# Side-chain swaps in a minibinder against FAD synthase

The target is FAD synthase from Candidatus Woesearchaeota archaeon.

Target sequence: MKKVITFGSFDILHEGHKHYLKEAKSYGHLIVIVARDENIQKFKAKNPINNENQRLQQIQNLDFVDEAVLGHKEDILKVLEEHKPDMICLGYDQKTIDEEKLKQELKKRNLNAEIVRCKAFKPDVFKSSKLNSNS

Starting binder sequence: QQQEEEEAERLFQEGLQLAAEFFDDEEDREDRRNFLRFLRRMRRYGGPRFLMLFELFFLLFWFH

A model of the two together, with the target as the first chain:
Amino acid sequence: MKKVITFGSFDILHEGHKHYLKEAKSYGHLIVIVARDENIQKFKAKNPINNENQRLQQIQNLDFVDEAVLGHKEDILKVLEEHKPDMICLGYDQKTIDEEKLKQELKKRNLNAEIVRCKAFKPDVFKSSKLNSNS
Amino acid sequence: QQQEEEEAERLFQEGLQLAAEFFDDEEDREDRRNFLRFLRRMRRYGGPRFLMLFELFFLLFWFH
């Protein structure tokens, strides 16, 4: 069975997140990497509403998630070395985001994971940035 | 050394483009300022490695 990794903050879990994770699960054994509070604060300039242990627990409790782990604070790609997934699922909304940087890092680390873009599920309704402002 | 500086400048310019695309509203003004401040710190003190990690975090975690 393929090892599949996906990443997210998952601060306020909604149906868009669940649809995304179910699609990732369809590819194999699903490992979800949950962002640390420090990294969300540092890179998104926002405090999450739910702390990292709460967010981890919410994801772990989903029937279709096989494993949920906290990411690393400094080398955010170290989990890929630890788990050596066959596949990395990325979100759909990447008009200007180039996965080439991720491919370069995989080569540097001697990792062979395939990168797959997940399909959108009602993208206009489930924008994570709007959910933080509405909580 | 020179190759690292050229790569850092390319990554920094990509970060500026991301800021313009994703923090374009008046509501996002403070977030854009904080993003740009962090991006400039990574350019100055972190070099291409830290710029790459910052942009990878954006790719991997931002939208979910």
């Amino acid at each position: 069975m393929k090892k599949v990794i996906t990443f997210g903050s998952f601060d306020i879990l909604h149906e868009g997140h669940k649809h995304y994770l179910k699609e990732a699960k369809s590819y194999g054994h699903l490992i979800v990497i949950v962002a640390r509070d420090e990294n969300i604060q540092k890179f998104k300039a926002k405090n999450p509403i739910n702390n990292e242990n709460q967010r981890l627990q919410q994801i772990q409790n989903l029937d279709f998630v096989d494993e949920a782990v906290l990411g690393h604070k400094e080398d955010i790609l170290k989990v890929l070395e630890e788990h050596k997934p066959d596949m990395i699922c990325l979100g759909y909304d990447q008009k200007t985001i180039d996965e080439e940087k991720l491919k370069q890092e995989l080569k540097k680390r001697n990792l062979n994971a395939e990168i797959v873009r997940c399909k959108a599920f009602k993208p206009d309704v489930f924008k994570s940035s709007k959910l933080n402002s509405n909580s | 050394q020179q190759q690292e500086e050229e790569e850092a400048e390319r990554l920094f310019q990509e970060g500026l483009q991301l800021a313009a695309e994703f923090f374009d509203d008046e509501e996002d003004r403070e977030d854009r300022r904080n993003f740009l401040r962090f991006l400039r710190r990574m350019r100055r003190y972190g070099g291409p490695r830290f710029l790459m990690l910052f942009e990878l975090f954006f790719l991997l975690f931002w939208f979910h």

All structures here are computer models, and every binding outcome is predicted from them rather than measured.

## Trial 1

Q: What does F61L, in the binder's third helix, do to the starting design?

A: The variant is predicted to bind far more weakly, so the start remains the current lead. Binder Phe61 nestles among target Phe7, Gly8, Ile33, Ala35 and Ile76, and its backbone hydrogen-bonds to Ser9. With leucine, the binder cannot be placed reliably. Leucine is also hydrophobic, but probably lacks the size and flat shape to fill this pocket.

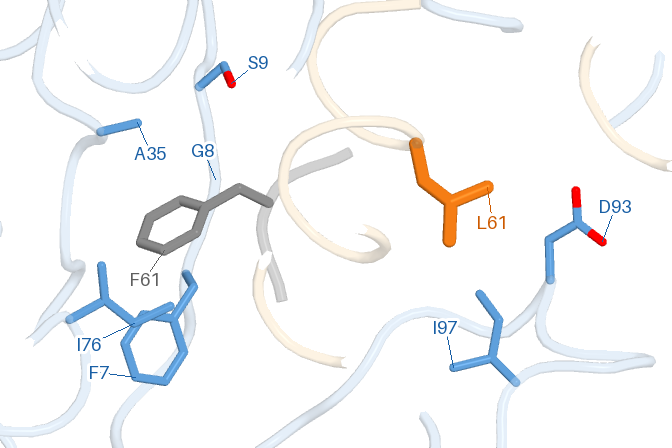
F61L laid onto the earlier pose, with the old side chain gray, the new one orange and target residues, including Phe7, Ala35 and Ile76, blue. Dashes in these pictures mark polar contacts in a single prediction; the description keeps to bonds found in a majority of the models.

## Trial 2

Q: How does the binder fare with M52H in helix 3 and W62G in its tail?

A: Predicted binding is about the same, and neither swap is kept. Binder Met52 rests against target Lys101, whereas His52 hydrogen-bonds to Glu105. Gly62 loses the tryptophan's packing against target Lys44 but keeps the backbone hydrogen bond, which needs no side chain. The binder also shifts, and its gains and losses may cancel.

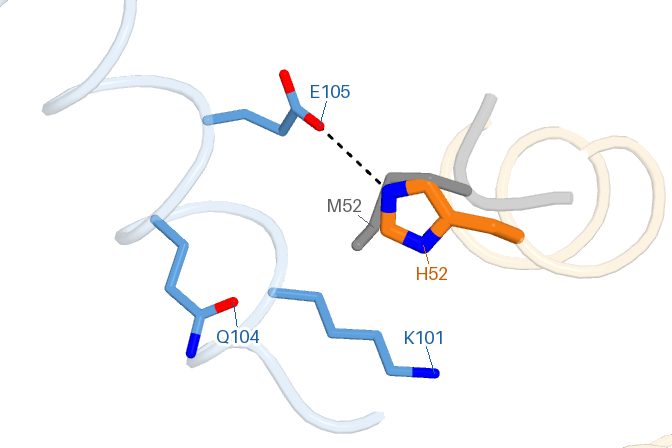
M52H beside target Lys101, Gln104 and Glu105.

## Trial 3

Q: What if F12Y in helix 1 is paired with M52Q?

A: This pair is predicted to bind more weakly and is dropped. Binder Phe12 has no lasting contact with the target, while Met52 lies against target Lys101. The variant's placement is too uncertain to reveal new contacts. Losing methionine may matter, but histidine is tolerated there in trial 2, so neither swap can be singled out.

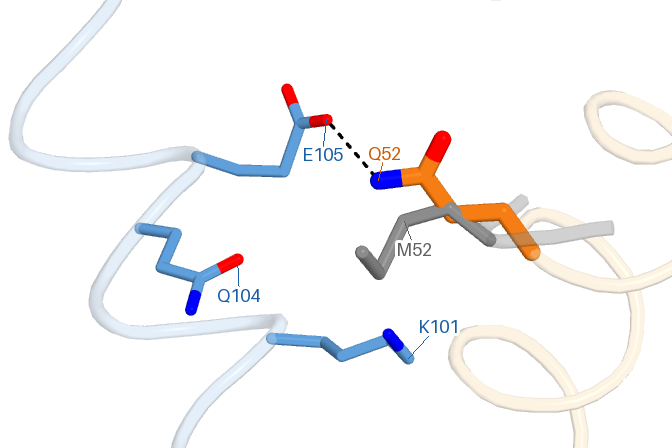
M52Q with target Lys101, Gln104 and Glu105.

## Trial 4

Q: F63R puts a positive charge in the binder's tail. What follows?

A: Little changes in predicted binding, and the current lead stands. Binder Phe63 only grazes target Asp93, and Arg63 similarly skims Tyr92, Asp93 and Gln94 without forming a salt bridge. Neither side chain seems to contribute much in this design.

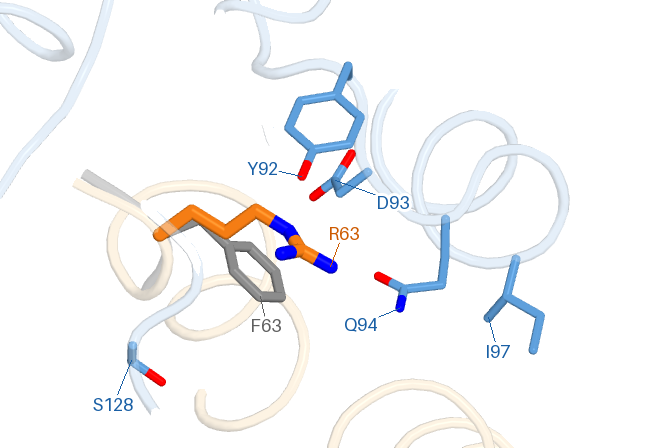
F63R near target Tyr92, Asp93 and Gln94.

## Trial 5

Q: What is the effect of F54M in helix 3?

A: The binder is predicted to bind much more weakly, so Phe54 stays. Its ring lies against target Phe43, and the methionine variant has no dependable bound arrangement. A flexible chain is probably a poor substitute for the broad, rigid surface that one aromatic ring offers another.

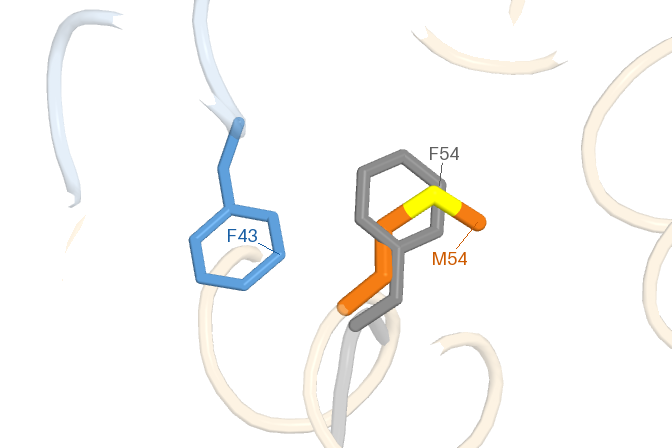
F54M next to target Phe43.

## Trial 6

Q: How do D24P, in the loop after helix 1, and L53Q, in helix 3, affect binding?

A: With both, the design is predicted to bind more tightly and becomes the current lead. Binder Leu53 hardly reaches target Ile76, but the amide of Gln53 hydrogen-bonds to that residue's backbone. Binder Asp24 has no stable target contact, and Pro24 just brushes target Lys127. The new bond is a plausible cause, as is a loop stiffened by proline, but the swaps are not tested separately.

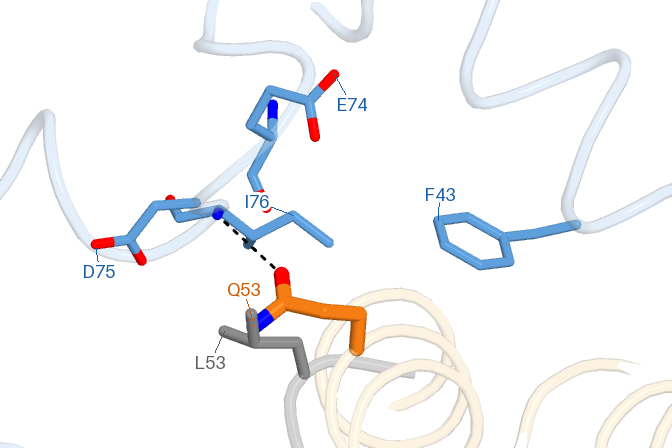
L53Q with target Phe43, Glu74, Asp75 and Ile76.

## Trial 7

Q: What happens when F22H changes a ring in helix 1?

A: It is predicted to bind far more weakly, and the swap is discarded. In the current lead, binder Phe22 sits against target Tyr92, Gln94 and Thr96. The smaller, more polar histidine gives no trustworthy model of the complex, so the contacts leave the cause unsettled.

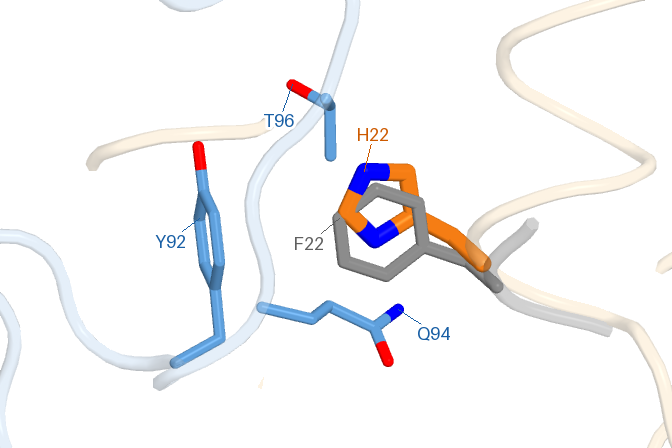
F22H laid onto the earlier pose, beside target Tyr92, Gln94 and Thr96.

## Trial 8

Q: F38S trades a large ring in helix 2 for a small polar group. How does it compare?

A: The serine variant is predicted to bind more tightly and takes over as the current lead. Binder Phe38 leans on target Lys44 and Ala45. Ser38 instead hydrogen-bonds to the backbone of target Lys42 and Phe43 and fits against Phe43. This stretch seems to suit a small partner for its backbone groups. A new salt bridge from binder Asp31 to target Lys46 may help, although one from binder Asp28 to target Lys127 disappears.

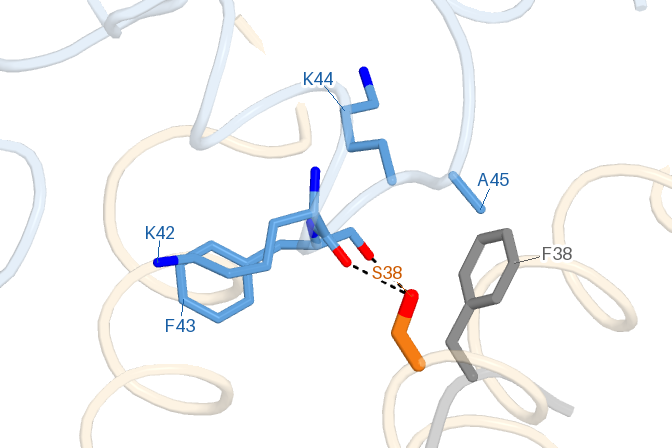
F38S alongside target Lys42, Phe43, Lys44 and Ala45.

## Trial 9

Q: What comes of F50M in helix 3?

A: The result is a new current lead, predicted to bind more tightly. Binder Phe50 makes no consistent contact with the target, whereas Met50 reaches target Phe43. Methionine's flexibility may let it settle where the ring does not. The same exchange is costly at binder position 54, where the ring is already engaged.

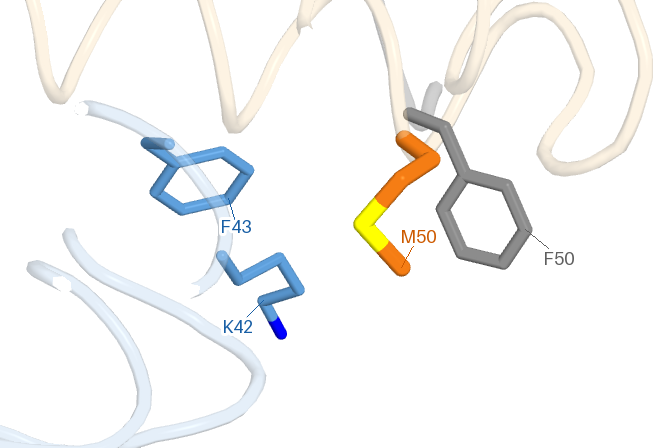
F50M beside target Lys42 and Phe43.

## Trial 10

Q: What do the neighboring helix 3 swaps L56F and F57D do together?

A: They give a design predicted to bind much more weakly, and both are dropped. Binder Phe56 keeps leucine's contacts with target Leu77 and Leu102 and adds Lys101 and Glu105. Binder Asp57 gains a hydrogen bond to target Asn39 but loses the ring's contacts with Ile40 and Lys44. The binder shifts, and its Ser38 and Met50 let go of target Phe43. Placing a charge against hydrophobic target Phe43 and Ile76 is probably costly, though extra bulk at position 56 could also contribute.

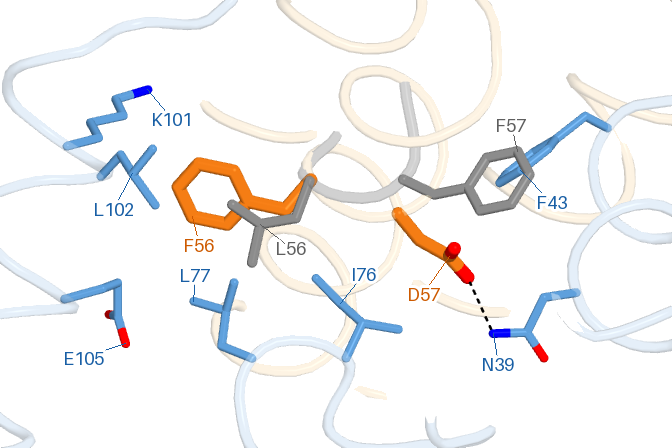
L56F and F57D among target Asn39, Phe43, Ile76, Leu77 and Leu102.

## Trial 11

Q: How does L18R in helix 1, combined with H64Q at the binder's end, turn out?

A: Predicted binding is essentially unchanged, and the pair is not kept. Binder Leu18 scarcely meets target Asp98, while Arg18 forms a salt bridge with it. The arginine also lies near target Lys101, whose like charge may offset the gain. Binder Gln64 preserves histidine's backbone hydrogen bonds to target Phe10 and His17, along with its packing against Tyr20.

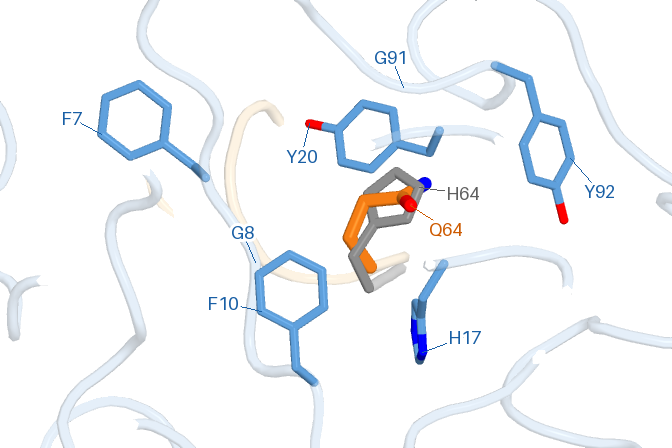
H64Q with target Phe10, His17, Tyr20 and Gly91.

## Trial 12

Q: What is the outcome of F61Y with W62G, where helix 3 meets the tail?

A: The variant is predicted to bind about as tightly as the current lead, which stays. Like phenylalanine, binder Tyr61 contacts target Phe7, Gly8, Ile33 and Ala35, suggesting that the pocket accepts either ring. Gly62 gives up the hold on target Lys44, and binder His64 loses its backbone hydrogen bonds. New packing by binder Gln53, Phe57 and Phe58 may compensate.

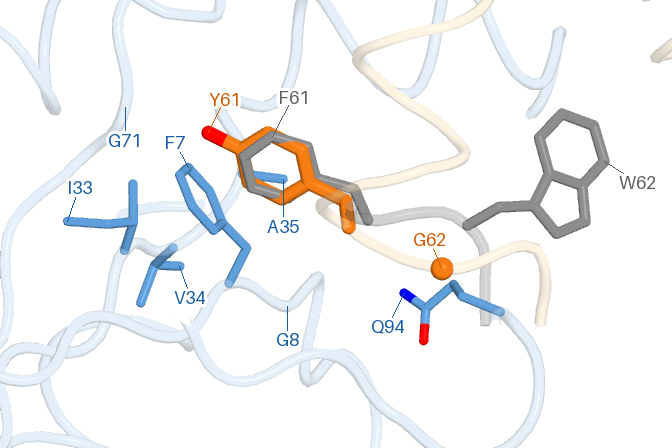
F61Y and W62G with target Phe7, Gly8, Ile33, Ala35 and Gln94.

## Trial 13

Q: E21Y and F58Y place tyrosines in helices 1 and 3. What results?

A: The design is predicted to bind more weakly and is set aside. Binder Glu21 lies along target Lys95, while Tyr21 only skims Asp93. Binder Phe58 hardly engages the target, but Tyr58 hydrogen-bonds to the backbone of target Phe43 and presses against Phe43 and Lys44. Meanwhile, binder Ser38 and Trp62 lose contacts with those residues. Tyr58 may be displacing useful neighbors, though its effect cannot be separated from that of E21Y.

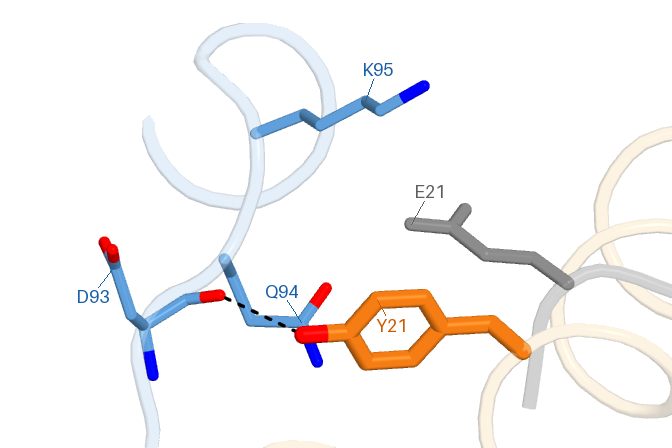
E21Y near target Asp93, Gln94 and Lys95.

## Trial 14

Q: How does the current lead respond to F22N in helix 1?

A: Its predicted binding holds about level, and Phe22 is retained. In this design the ring rests only on target Gln94, and Asn22 lightly touches Asp93, Gln94 and Lys95. A ring is therefore not essential here. The binder has changed since trial 7, but the contacts do not clearly explain why histidine fares so much worse.

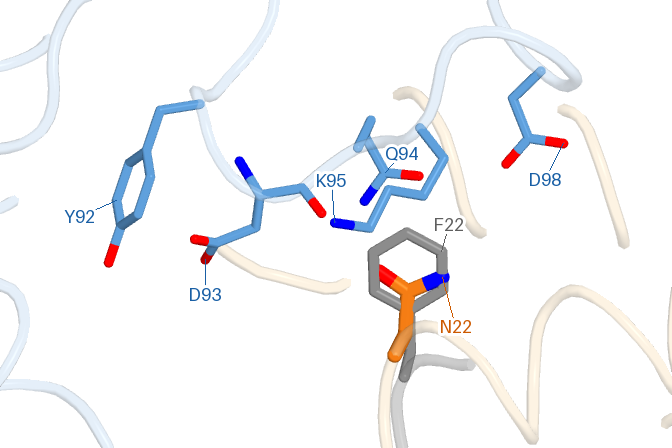
F22N beside target Asp93, Gln94 and Lys95.

## Trial 15

Q: What happens with E21D in helix 1 and L56G in helix 3?

A: This variant is predicted to bind far more weakly, so neither swap carries forward. Binder Glu21 contacts target Lys95, and Leu56 contacts target Leu77 and Leu102, but neither replacement keeps a steady partner. Binder Gln53 also loses its bond to target Ile76. Glycine removes hydrophobic packing and tends to destabilize helices, making it a likely cause, though both trials that replace Glu21 lose ground.

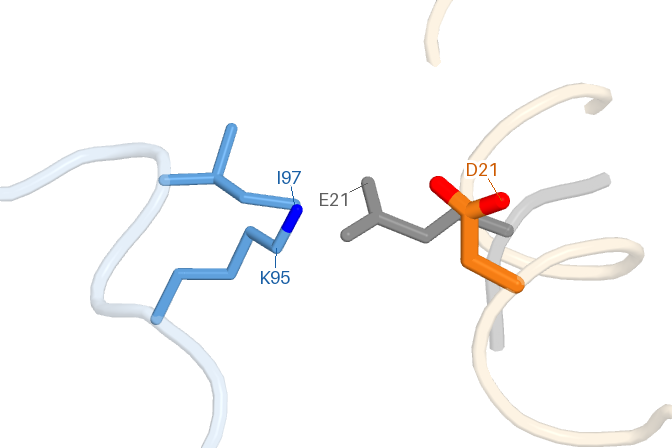
E21D with target Lys95 and Ile97.

## Trial 16

Q: What does E55H, in the middle of helix 3, do?

A: The binder is predicted to bind more tightly, making this the current lead. Binder Glu55 forms a salt bridge with target Lys101. His55 gives that up but still lies against the lysine, and adds packing and a hydrogen bond with target Asp98. Histidine may suit this patch of mixed charge because it can donate a hydrogen bond to an aspartate that glutamate would repel.

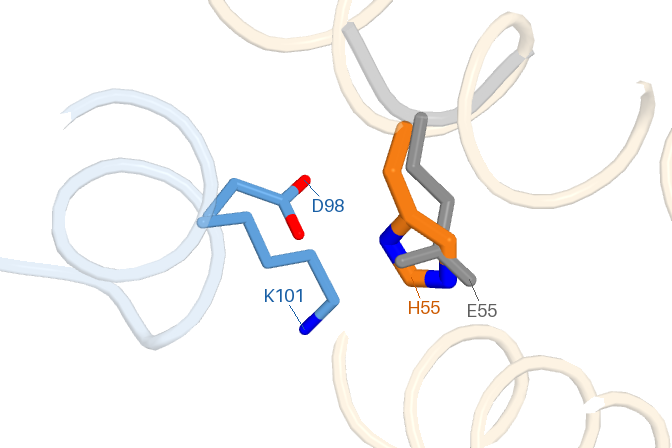
E55H with target Asp98 and Lys101.

## Trial 17

Q: How do F61M in helix 3 and W62F in the tail compare with the current lead?

A: The pair is predicted to bind more weakly and is not adopted. Binder Met61 keeps most of the ring's pocket contacts and gains a backbone hydrogen bond to target Ser9, but misses Ile33. Binder Phe62 touches target Phe43 and Lys44, without the backbone bond that Trp62 makes to Lys44. A less well filled pocket would fit trial 1, although either swap could be responsible.

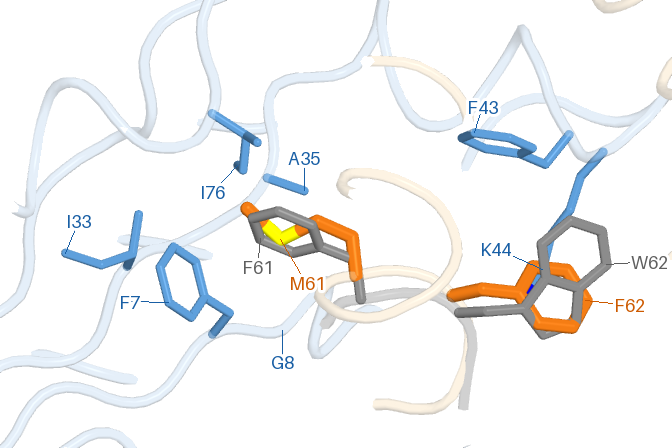
F61M and W62F among target Phe7, Ile33, Ala35, Phe43 and Lys44.

## What the predictions favor

The best design overall comes from trial 16 and carries D24P, F38S, F50M, L53Q and E55H. It is predicted to bind far more tightly than the start, with a confidently modeled interface.

Final sequence: QQQEEEEAERLFQEGLQLAAEFFPDEEDREDRRNFLRSLRRMRRYGGPRMLMQFHLFFLLFWFH

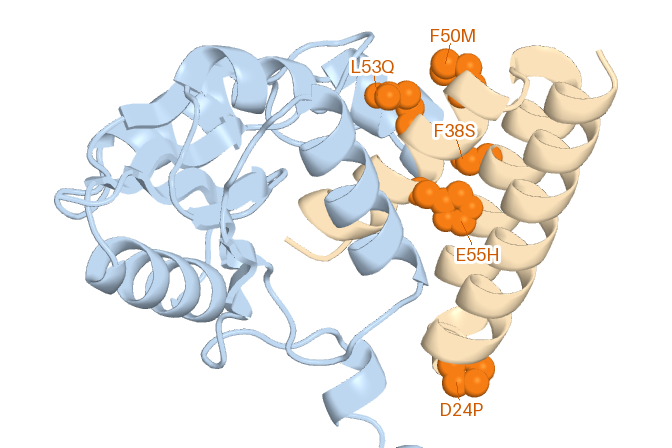
The whole final complex, with the target pale blue, the binder pale orange and side chains that differ from the start as orange spheres.

The predictions favor a hydrophobic face on binder helix 3 as the core of the interface. Position 61 does best with an aromatic ring in the pocket around target Phe7, Ile33 and Ala35. Binder Phe54, Phe57 and the flexible Met50 gather around target Phe43, while binder Leu56 covers target Leu77 and Leu102.

Around that core, the models prefer polar side chains with specific partners: binder Ser38 for the backbone of target Lys42 and Phe43, His55 for target Asp98, and Gln53, introduced together with Pro24, for the backbone of target Ile76. The binder's tail, positions 62 to 64, appears more tolerant.

The predictions argue against leucine at binder position 61, methionine at 54 and histidine at 22. On the less certain evidence of paired swaps, they also disfavor methionine at 61, glycine at 56, aspartate at 57 and replacing Glu21. An added contact is no guarantee of tighter predicted binding, especially when it comes at the expense of existing ones around target Phe43.